Side-chain substitutions in a minibinder against a lineage-specific thermal regulator protein

The target was a lineage-specific thermal regulator protein from Clostridiaceae.

Target sequence: MDIEIFKGSIDVLILGILNSRTSYGYEISKLIKEQSNDTYEIGEGTLYASLKRLENKELITSFWQFKDDRNRKYYNITDLGKEYLQEKVSGIRNLNNLLDKLTGGKI

Starting binder sequence: VSARTLRRIFLFYLQYLDRTINAKAEALMAAYRARRQQRRQQQQQGQQQQEEEEEDDEDELMKELDEIVDKAENEAGEILLKVLKILLQ

A model of the two together, with the target as the first chain:
């Protein structure tokens, strides 16, 4: 079992949100917390680091939008980001299927 | 191993990873912002020189963020893998 399947787990959470909607930092943080039933709240620094790395790898793009007298930086997933998300999700799903077979479905 | 146990282990992994990255990333971001502010206070010594310095700062920031994240993921991943090996014996 290779640790590579667990690398980018925070990125996958962010990409999963952006696959459903264009969003901005505070909303992404809020949705991660809500979707985890308040069990995980991403740190501001962690979110920033992940967003910068995802943009540098062209998995997401960003743009500024004025709305309600606020200038917010919005993020959108790219086609490359969707491919990366699918690969990671498929890897996790394959691991879960293997565990089901080895444990007789008692997971 | 129950699904509840696996979820708790993965949640611990996410929290460990975040805790390891977050403080270092916040410190790095604070230093990056302070450097930009200092340059603007230095009377904009030439637009081209200021732009080159900001690009160098951004490149350094990205390099340091990559190092922080890569190291954190390797360390957390090693811990997770050890825990999973014990549970799947």
């Amino acid at each position: 079992m290779d640790i590579e399947i667990f690398k980018g787990s925070i990125d996958v959470l962010i990409l999963g949100i952006l696959n459903s909607r264009t969003s901005y930092g505070y909303e992404i943080s809020k949705l991660i917390k809500e979707q985890s039933n308040d069990t995980y709240e991403i740190g501001e620094g962690t979110l920033y680091a992940s967003l910068k790395r995802l943009e540098n790898k062209e998995l997401i793009t960003s743009f500024w939008q004025f709305k309600d007298d606020r200038n917010r930086k919005y993020y959108n997933i790219t086609d490359l980001g969707k491919e990366y998300l699918q690969e990671k999700v498929s890897g996790i799903r394959n691991l879960n299927n293997l565990l089901d077979k080895l444990t007789g479905g008692k997971i | 191993v129950s699904a509840r146990t696996l979820r708790r282990i993965f949640l611990f992994y996410l929290q460990y990873l975040d805790r390891t990255i977050n403080a270092k990333a916040e410190a790095l971001m604070a230093a990056y912002r302070a450097r930009r502010q200092q340059r603007r206070q230095q009377q904009q010594q030439g637009q081209q020189q200021q732009e080159e310095e900001e690009e160098d700062d951004e490149d350094e920031l990205m390099k340091e963020l990559d190092e922080i994240v890569d190291k954190a993921e390797n360390e957390a991943g090693e811990i997770l893998l050890k825990v999973l090996k014990i549970l799947l014996q």

All structures and outcomes reported here came from computational prediction, and none was confirmed by experiment.

1. The first mutant combined L6I and Y13R in the binder's first helix with E58K and D70N in its second. L6 had grazed target L99, Y13 had rested on target F6 and hydrogen-bonded to its backbone, and E58 and D70 had formed salt bridges with target K52 and R53, respectively. Predicted affinity turned out lower than that of the starting design, which remained the reference. R13 kept the tyrosine's contacts and added a hydrogen bond to target S9, but K58 had no stable partner and N70 held target R53 by a hydrogen bond alone. Losing charge pairing may have outweighed the gain.

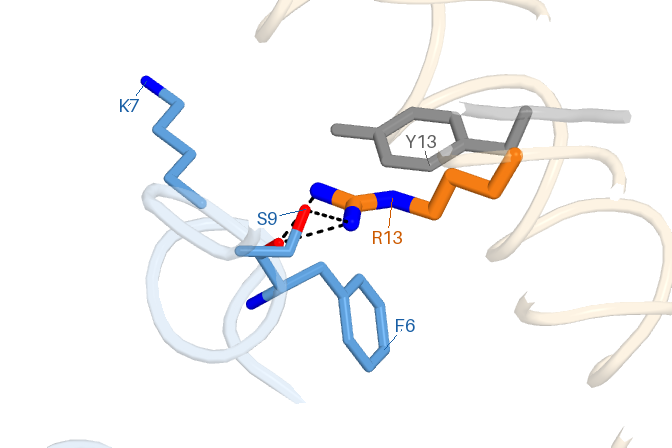
Y13R beside target F6, K7 and S9, with the old side chain in gray, the new one in orange and target residues in blue. Dashes in these pictures mark polar contacts in a single prediction; the description keeps to bonds found in a majority of the models.

2. N22A, M29A, L61D and G77L were made together. In the first helix, N22 had hydrogen-bonded to the backbone of target E44, G45 and T46, and M29 had lain against target Y48. In the second, L61 had met target K52 and G77 had skirted target I3. The mutant's predicted affinity came out far behind the reference, and no reliable complex was obtained. Alanine cannot make the side-chain hydrogen bonds of asparagine, a plausible cause, although the other substitutions could have contributed.

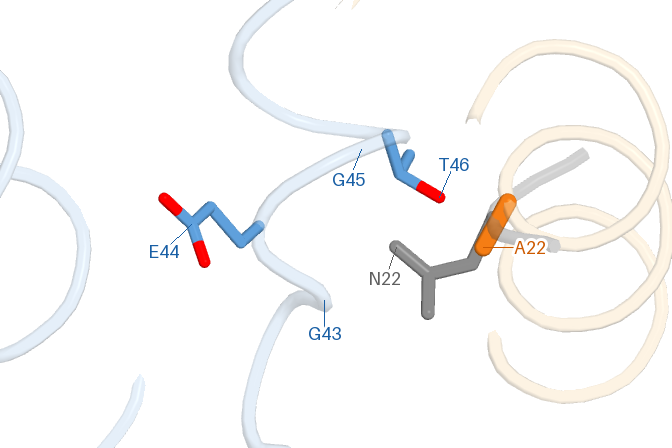
N22A with target G43, E44, G45 and T46.

3. M29I and V69I altered one hydrophobic residue in each helix, M29 having touched target Y48 and V69 target R53. With these substitutions, recognition of the target was predicted to improve, and the mutant became the reference. I29 stayed on target Y48, while I69 reached target A49 as well as R53. Binder L65 and D66 gained packing against target Y48 and R53, respectively, although binder M62 left R53. The extra carbon at position 69 probably filled space along this target helix, but neither substitution was tested alone.

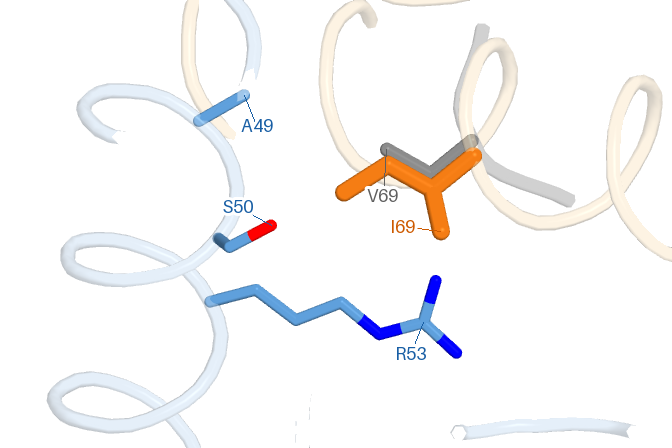
V69I with target A49, S50 and R53.

4. L61E and L80Y both fell in the second helix, where L61 now only brushed target Y48 and L80 sat against target F6. The mutant's affinity was estimated to be close to that of the reference, which was retained. E61 hydrogen-bonded to target Y48 and Y80 stayed on target F6, while binder E58 lost its salt bridge to target K52. Gains and losses may have cancelled.

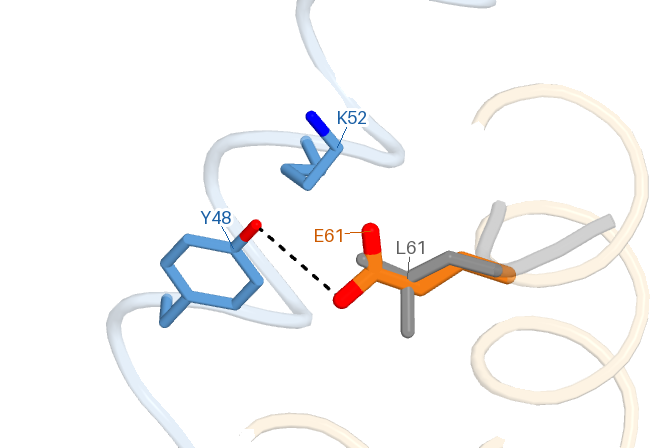
L61E with target Y48 and K52.

5. L80Y was next paired with E73H. E73, also in the second helix, had lain against target K7 and hydrogen-bonded to the backbone of target G8, close to the like charge of target D11. Predicted affinity turned out much lower. H73 kept the contacts with target K7 and G8, and Y80 that with target F6, but binder L84 and D66 lost their packing against target F6 and R53, respectively. The milder result with L80Y in mutant 4 cast suspicion on the histidine, though the local contacts did little to explain so large a drop.

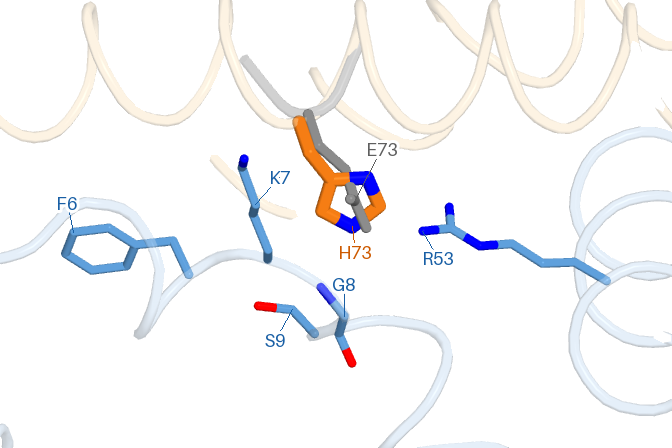
E73H with target F6, K7, G8, S9 and R53.

6. This mutant carried L11F, L14M and A25Q in the first helix and M62E in the second. L11 had contacted target T39, L14 target L13, A25 target G45, and M62 target K52 and N56. Its computed affinity fell far behind the reference, with no dependable binding arrangement. Larger side chains along the first helix may have obstructed its approach, particularly where alanine had fitted against a glycine.

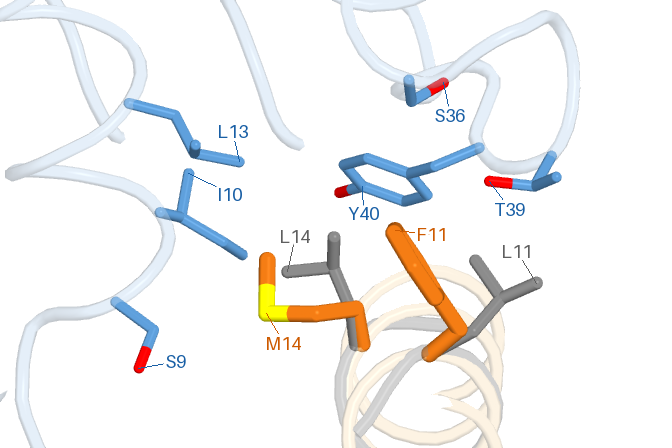
L14M and L11F with target S9, I10, L13, T39 and Y40.

7. L6A, L11I, L14F and D66I followed. The three first-helix leucines had touched target I107, T39 and L13, respectively, and D66 had formed a salt bridge with target R53. Recognition was predicted to deteriorate sharply. A6 lost its contact, I11 stayed on target T39, and F14 spread across target S9, I10, L13 and Y40. I66 lay against target R53 and N56, while binder E73 took up a salt bridge with R53. The broader contacts did not account for the decline, which may have reflected crowding by the ring or the loss of the leucine at 6 or the aspartate at 66.

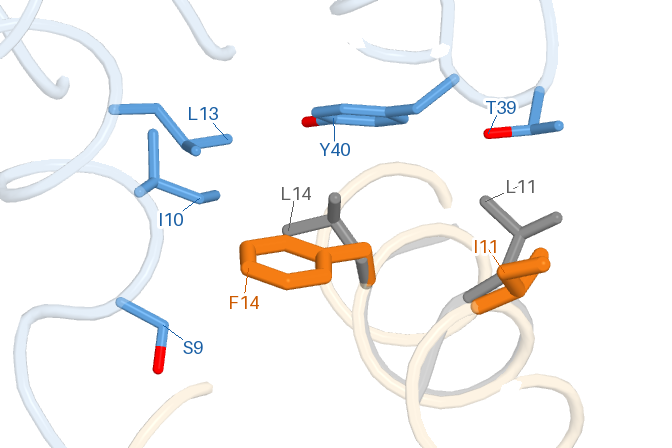
L14F and L11I with target S9, I10, L13, T39 and Y40.

8. A25L enlarged the first-helix residue facing target G45, and L84A shortened a second-helix residue resting on target F6. Affinity was estimated to be far below that of the reference, and the binder could not be placed with confidence. A glycine lets a helix come very close, so leucine may have had no room, while alanine at 84 may have left the target's aromatic ring uncovered.

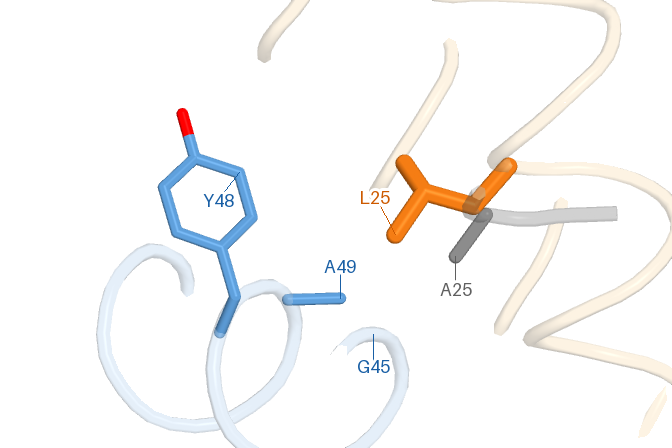
A25L with target G45, Y48 and A49.

9. L84M and L88R changed the end of the second helix, where the leucines had met target F6 and L99, respectively. Predicted affinity following these substitutions turned out lower. M84 only grazed target M1 and L99, and R88 found no lasting partner. A flexible methionine and a charged arginine seemed to cover this nonpolar surface less well than the leucines had.

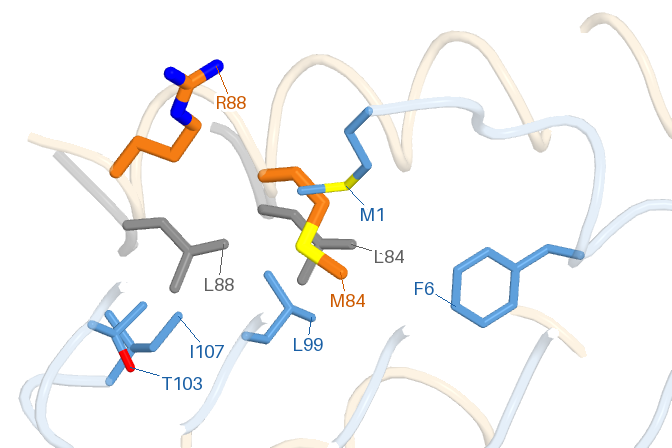
L84M and L88R with target M1, F6, L99, T103 and I107.

10. V1I, D18T, D70L and L88Q were spread along the binder. The terminal V1 had brushed target I107, D70 had paired with target R53, and L88 had touched target L99. D18, in the first helix, had hydrogen-bonded to target Y40, T46 and the backbone of G43 while lying against I42. Against the reference, predicted affinity came out far behind, and no credible complex emerged. Threonine lacks the reach and charge of aspartate and probably could not sustain that network, although the removal of D70 and L88 confounded the interpretation.

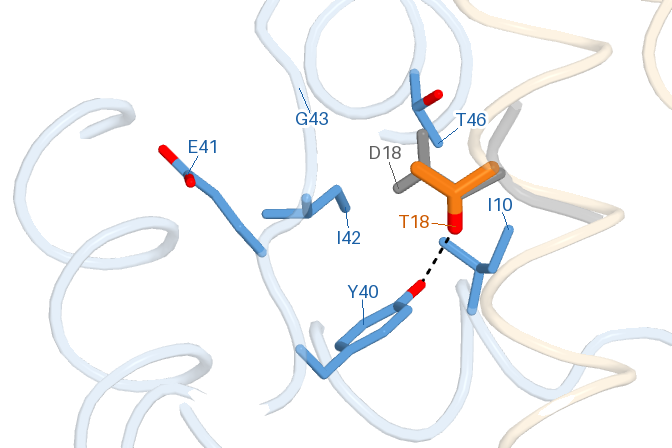
D18T with target Y40, I42, G43 and T46.

11. Y13F and D18E were conservative substitutions in the first helix, at the tyrosine bonded to the backbone of target F6 and the aspartate bonded to target Y40, G43 and T46. With both made, recognition was expected to deteriorate. F13, lacking the hydroxyl, held no stable contact. E18 still bonded to target G43 and T46 but lost the hydrogen bond to Y40, and binder N22 lost its bond to the backbone of target E44. These sites appeared to depend on exactly placed polar groups.

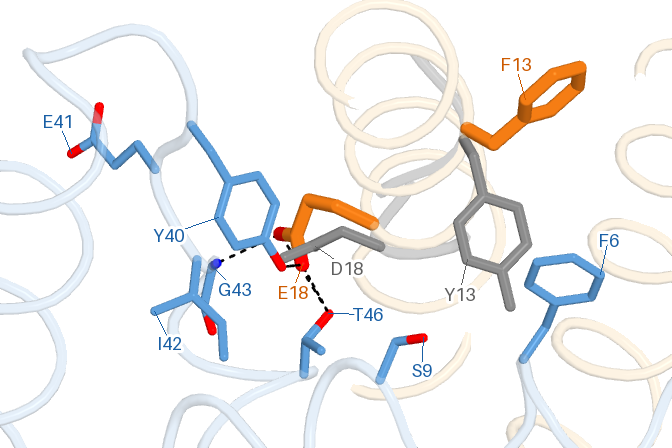
D18E and Y13F with target F6, Y40, I42, G43 and T46.

12. S2D, L14R, N22D and R33L affected the N-terminus and first helix. S2 and R33 had only skimmed target I107 and Y48, whereas L14 had rested on target L13 and N22 had bonded to the target backbone from E44 to T46. Affinity was estimated to be much lower than that of the reference, with no trustworthy docked structure. Arginine would bring a charge onto a hydrophobic patch, and aspartate would lose the amide donor and add a like charge near target E44. Either could have been responsible.

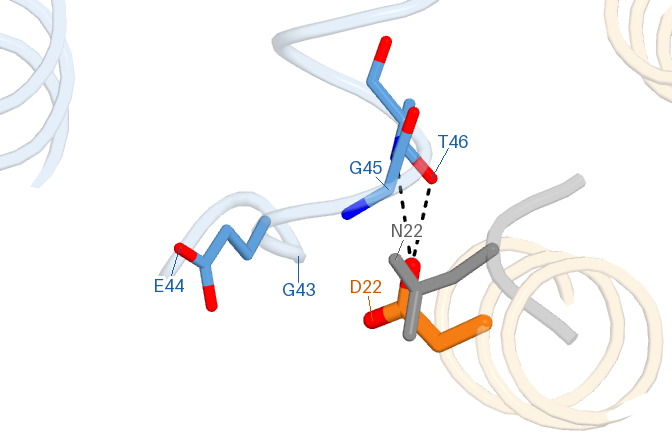
N22D with target G43, E44, G45 and T46.

13. E58D, L61E, M62T and L81I all lay in the second helix. E58 had paired with target K52, L61 had grazed target Y48, M62 had touched target K52 and N56, and L81 had covered target M1 and I3. Predicted affinity turned out higher, and this mutant became the reference. E61 both leaned on and hydrogen-bonded to target Y48, and I81 added target F6 to the leucine's partners. T62 kept only target N56, and binder D66 gained a backbone hydrogen bond with target R53. D58 had no stable contact, so the salt bridge to target K52 appeared dispensable here. The gain may have arisen at positions 61 and 81, though L61E had brought no net benefit in mutant 4.

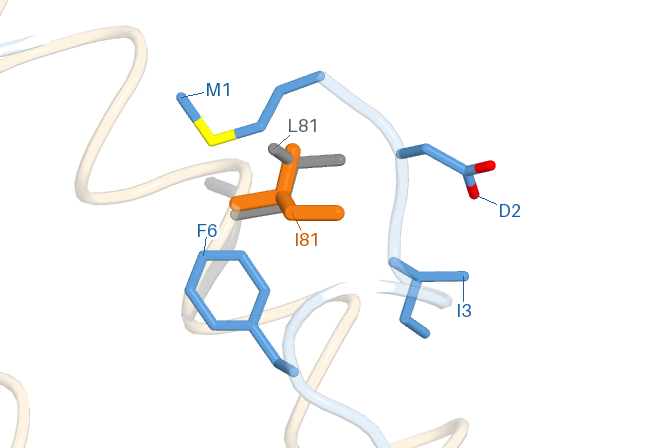
L81I with target M1, D2, I3 and F6.

14. V1I was combined with L65M, N74F and E78V in the second helix. V1 had brushed the target's C-terminus, L65 had lain against target Y48 and A49, N74 had hydrogen-bonded to target K7, and E78 had skirted target I3. The mutant's modelled affinity came out behind the new reference. M65 kept the leucine's partners and the contacts of I1 and V78 remained marginal, while F74 gave up target K7 to rest on I3. The lost hydrogen bond was the most evident candidate for the cost.

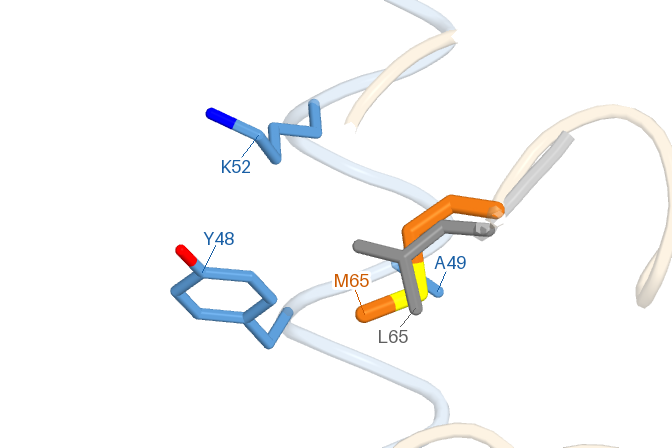
L65M with target Y48, A49 and K52.

15. E60I and L80Y changed a second-helix glutamate with no regular target partner and the leucine on target F6. Recognition was predicted to deteriorate. I60 stayed clear of the target and Y80 remained on target F6, but binder E61 lost its packing against target Y48 and binder D66 its backbone bond with target R53. The helix may have shifted, though the contacts did not show why. None of the mutants carrying Y80 had surpassed its reference.

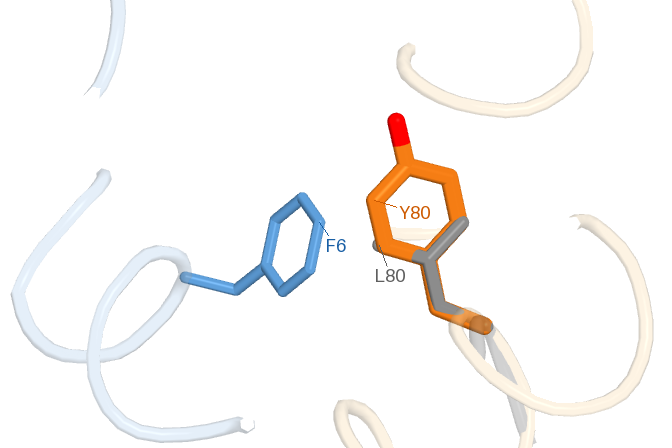
L80Y with target F6.

16. L11I and E26M lay in the first helix, where L11 had touched target T39 and E26 had sat near the like charge of target E44. Affinity was estimated to be close to that of the reference, which was kept. I11 preserved the contact with target T39, making it an unlikely cause of the drop in mutant 7. M26 settled against target E44 and G45 without evident benefit, suggesting that the repulsion had cost little.

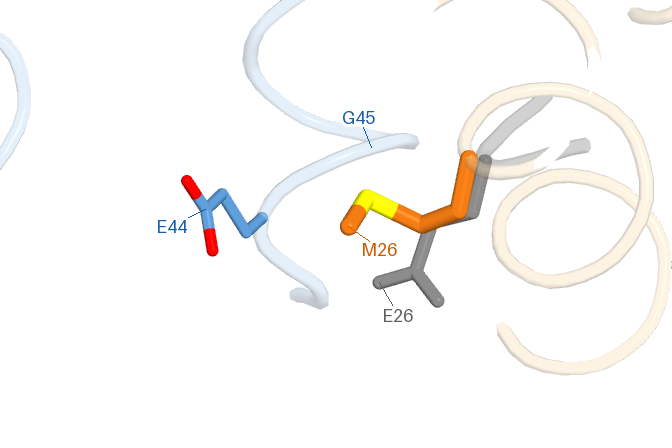
E26M with target E44 and G45.

17. A27K and E78K placed a lysine in each helix. A27 had made no persistent target contact, and E78 had only grazed target I3. Predicted affinity turned out essentially unchanged, and the reference stood. K27 remained out of contact and K78 just reached target I3, so these positions were probably too peripheral for their charge to matter much.

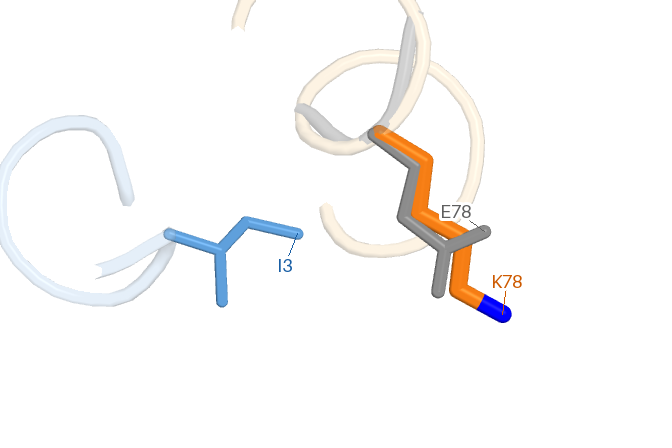
E78K with target I3.

18. L65K and L84Y replaced second-helix leucines that had rested on target Y48 and A49 and on target M1 and F6, respectively. The mutant's computed affinity came out far behind the reference, and its placement on the target was unreliable. Lysine would carry a charge into a nonpolar contact near target K52, and tyrosine may have been too bulky at 84. Their effects could not be separated.

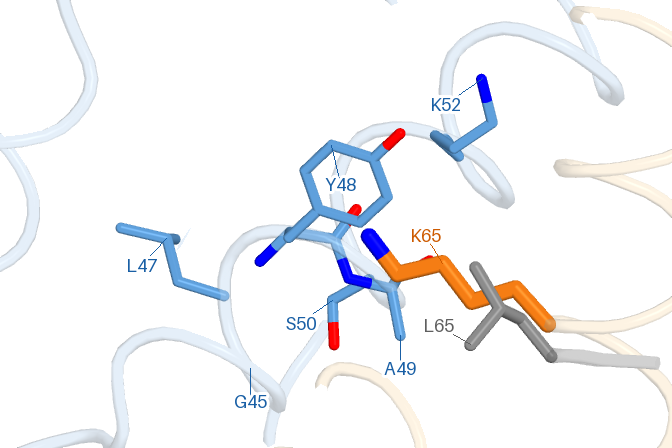
L65K, superimposed on the reference's pose, with target Y48, A49 and K52.

19. L17F and I81Y introduced an aromatic ring into each helix. L17 had contacted target I10, and I81 target M1, I3 and F6. Recognition was predicted to deteriorate greatly. F17 added target T46, but binder D18 and N22 lost their backbone hydrogen bonds to that residue. Y81 retained only target I3, and binder L84 left target F6. New contacts from binder V1 to target N96, L99 and D100 did not compensate. The rings probably disturbed sites already well filled by aliphatic side chains.

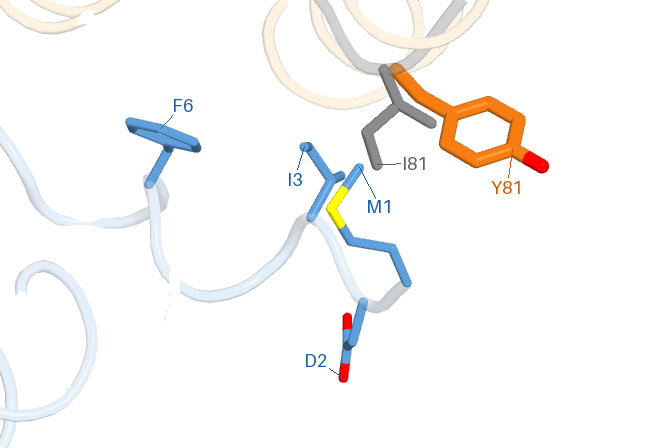
I81Y with target M1, D2, I3 and F6.

The best design overall was mutant 13, which carried M29I, E58D, L61E, M62T, V69I and L81I. It had a confidently modelled interface and was predicted to bind better than the starting design.

Final binder sequence: VSARTLRRIFLFYLQYLDRTINAKAEALIAAYRARRQQRRQQQQQGQQQQEEEEEDDDDEETKELDEIIDKAENEAGEILIKVLKILLQ

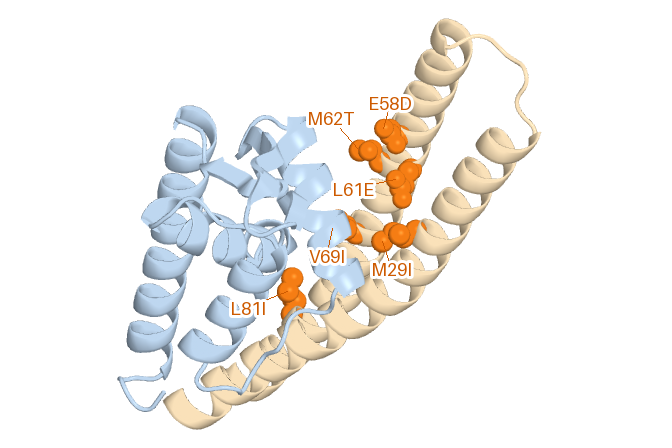
The final complex, with the target in pale blue, the binder in pale orange and side chains that differ from the start as orange spheres.

Because substitutions were always made in groups, the preferences at individual positions remained inferences. In the first helix, the predictions favored precisely sized polar side chains: D18 and N22 for the target segment from Y40 to T46, and Y13 for the backbone of target F6. They also favored a small A25 opposite target G45, and leucines at 14 and 17 against target L13 and I10.

Elsewhere the predictions favored medium-sized aliphatic residues, with binder L80, I81 and L84 around target F6, and binder I29, L65 and I69 along target Y48 and A49. Useful polar partners appeared to be binder E61 for target Y48, binder D66 and D70 for target R53, and binder E73 and N74 for target K7 and G8. Binder positions 11, 26, 27 and 78 tolerated some change. The changes to avoid, on these predictions, were aromatic rings at binder positions 14, 17, 81 and 84, added bulk at 25, charges at 14 and 65, and even conservative alterations of the hydrogen-bonding residues at 18 and 22.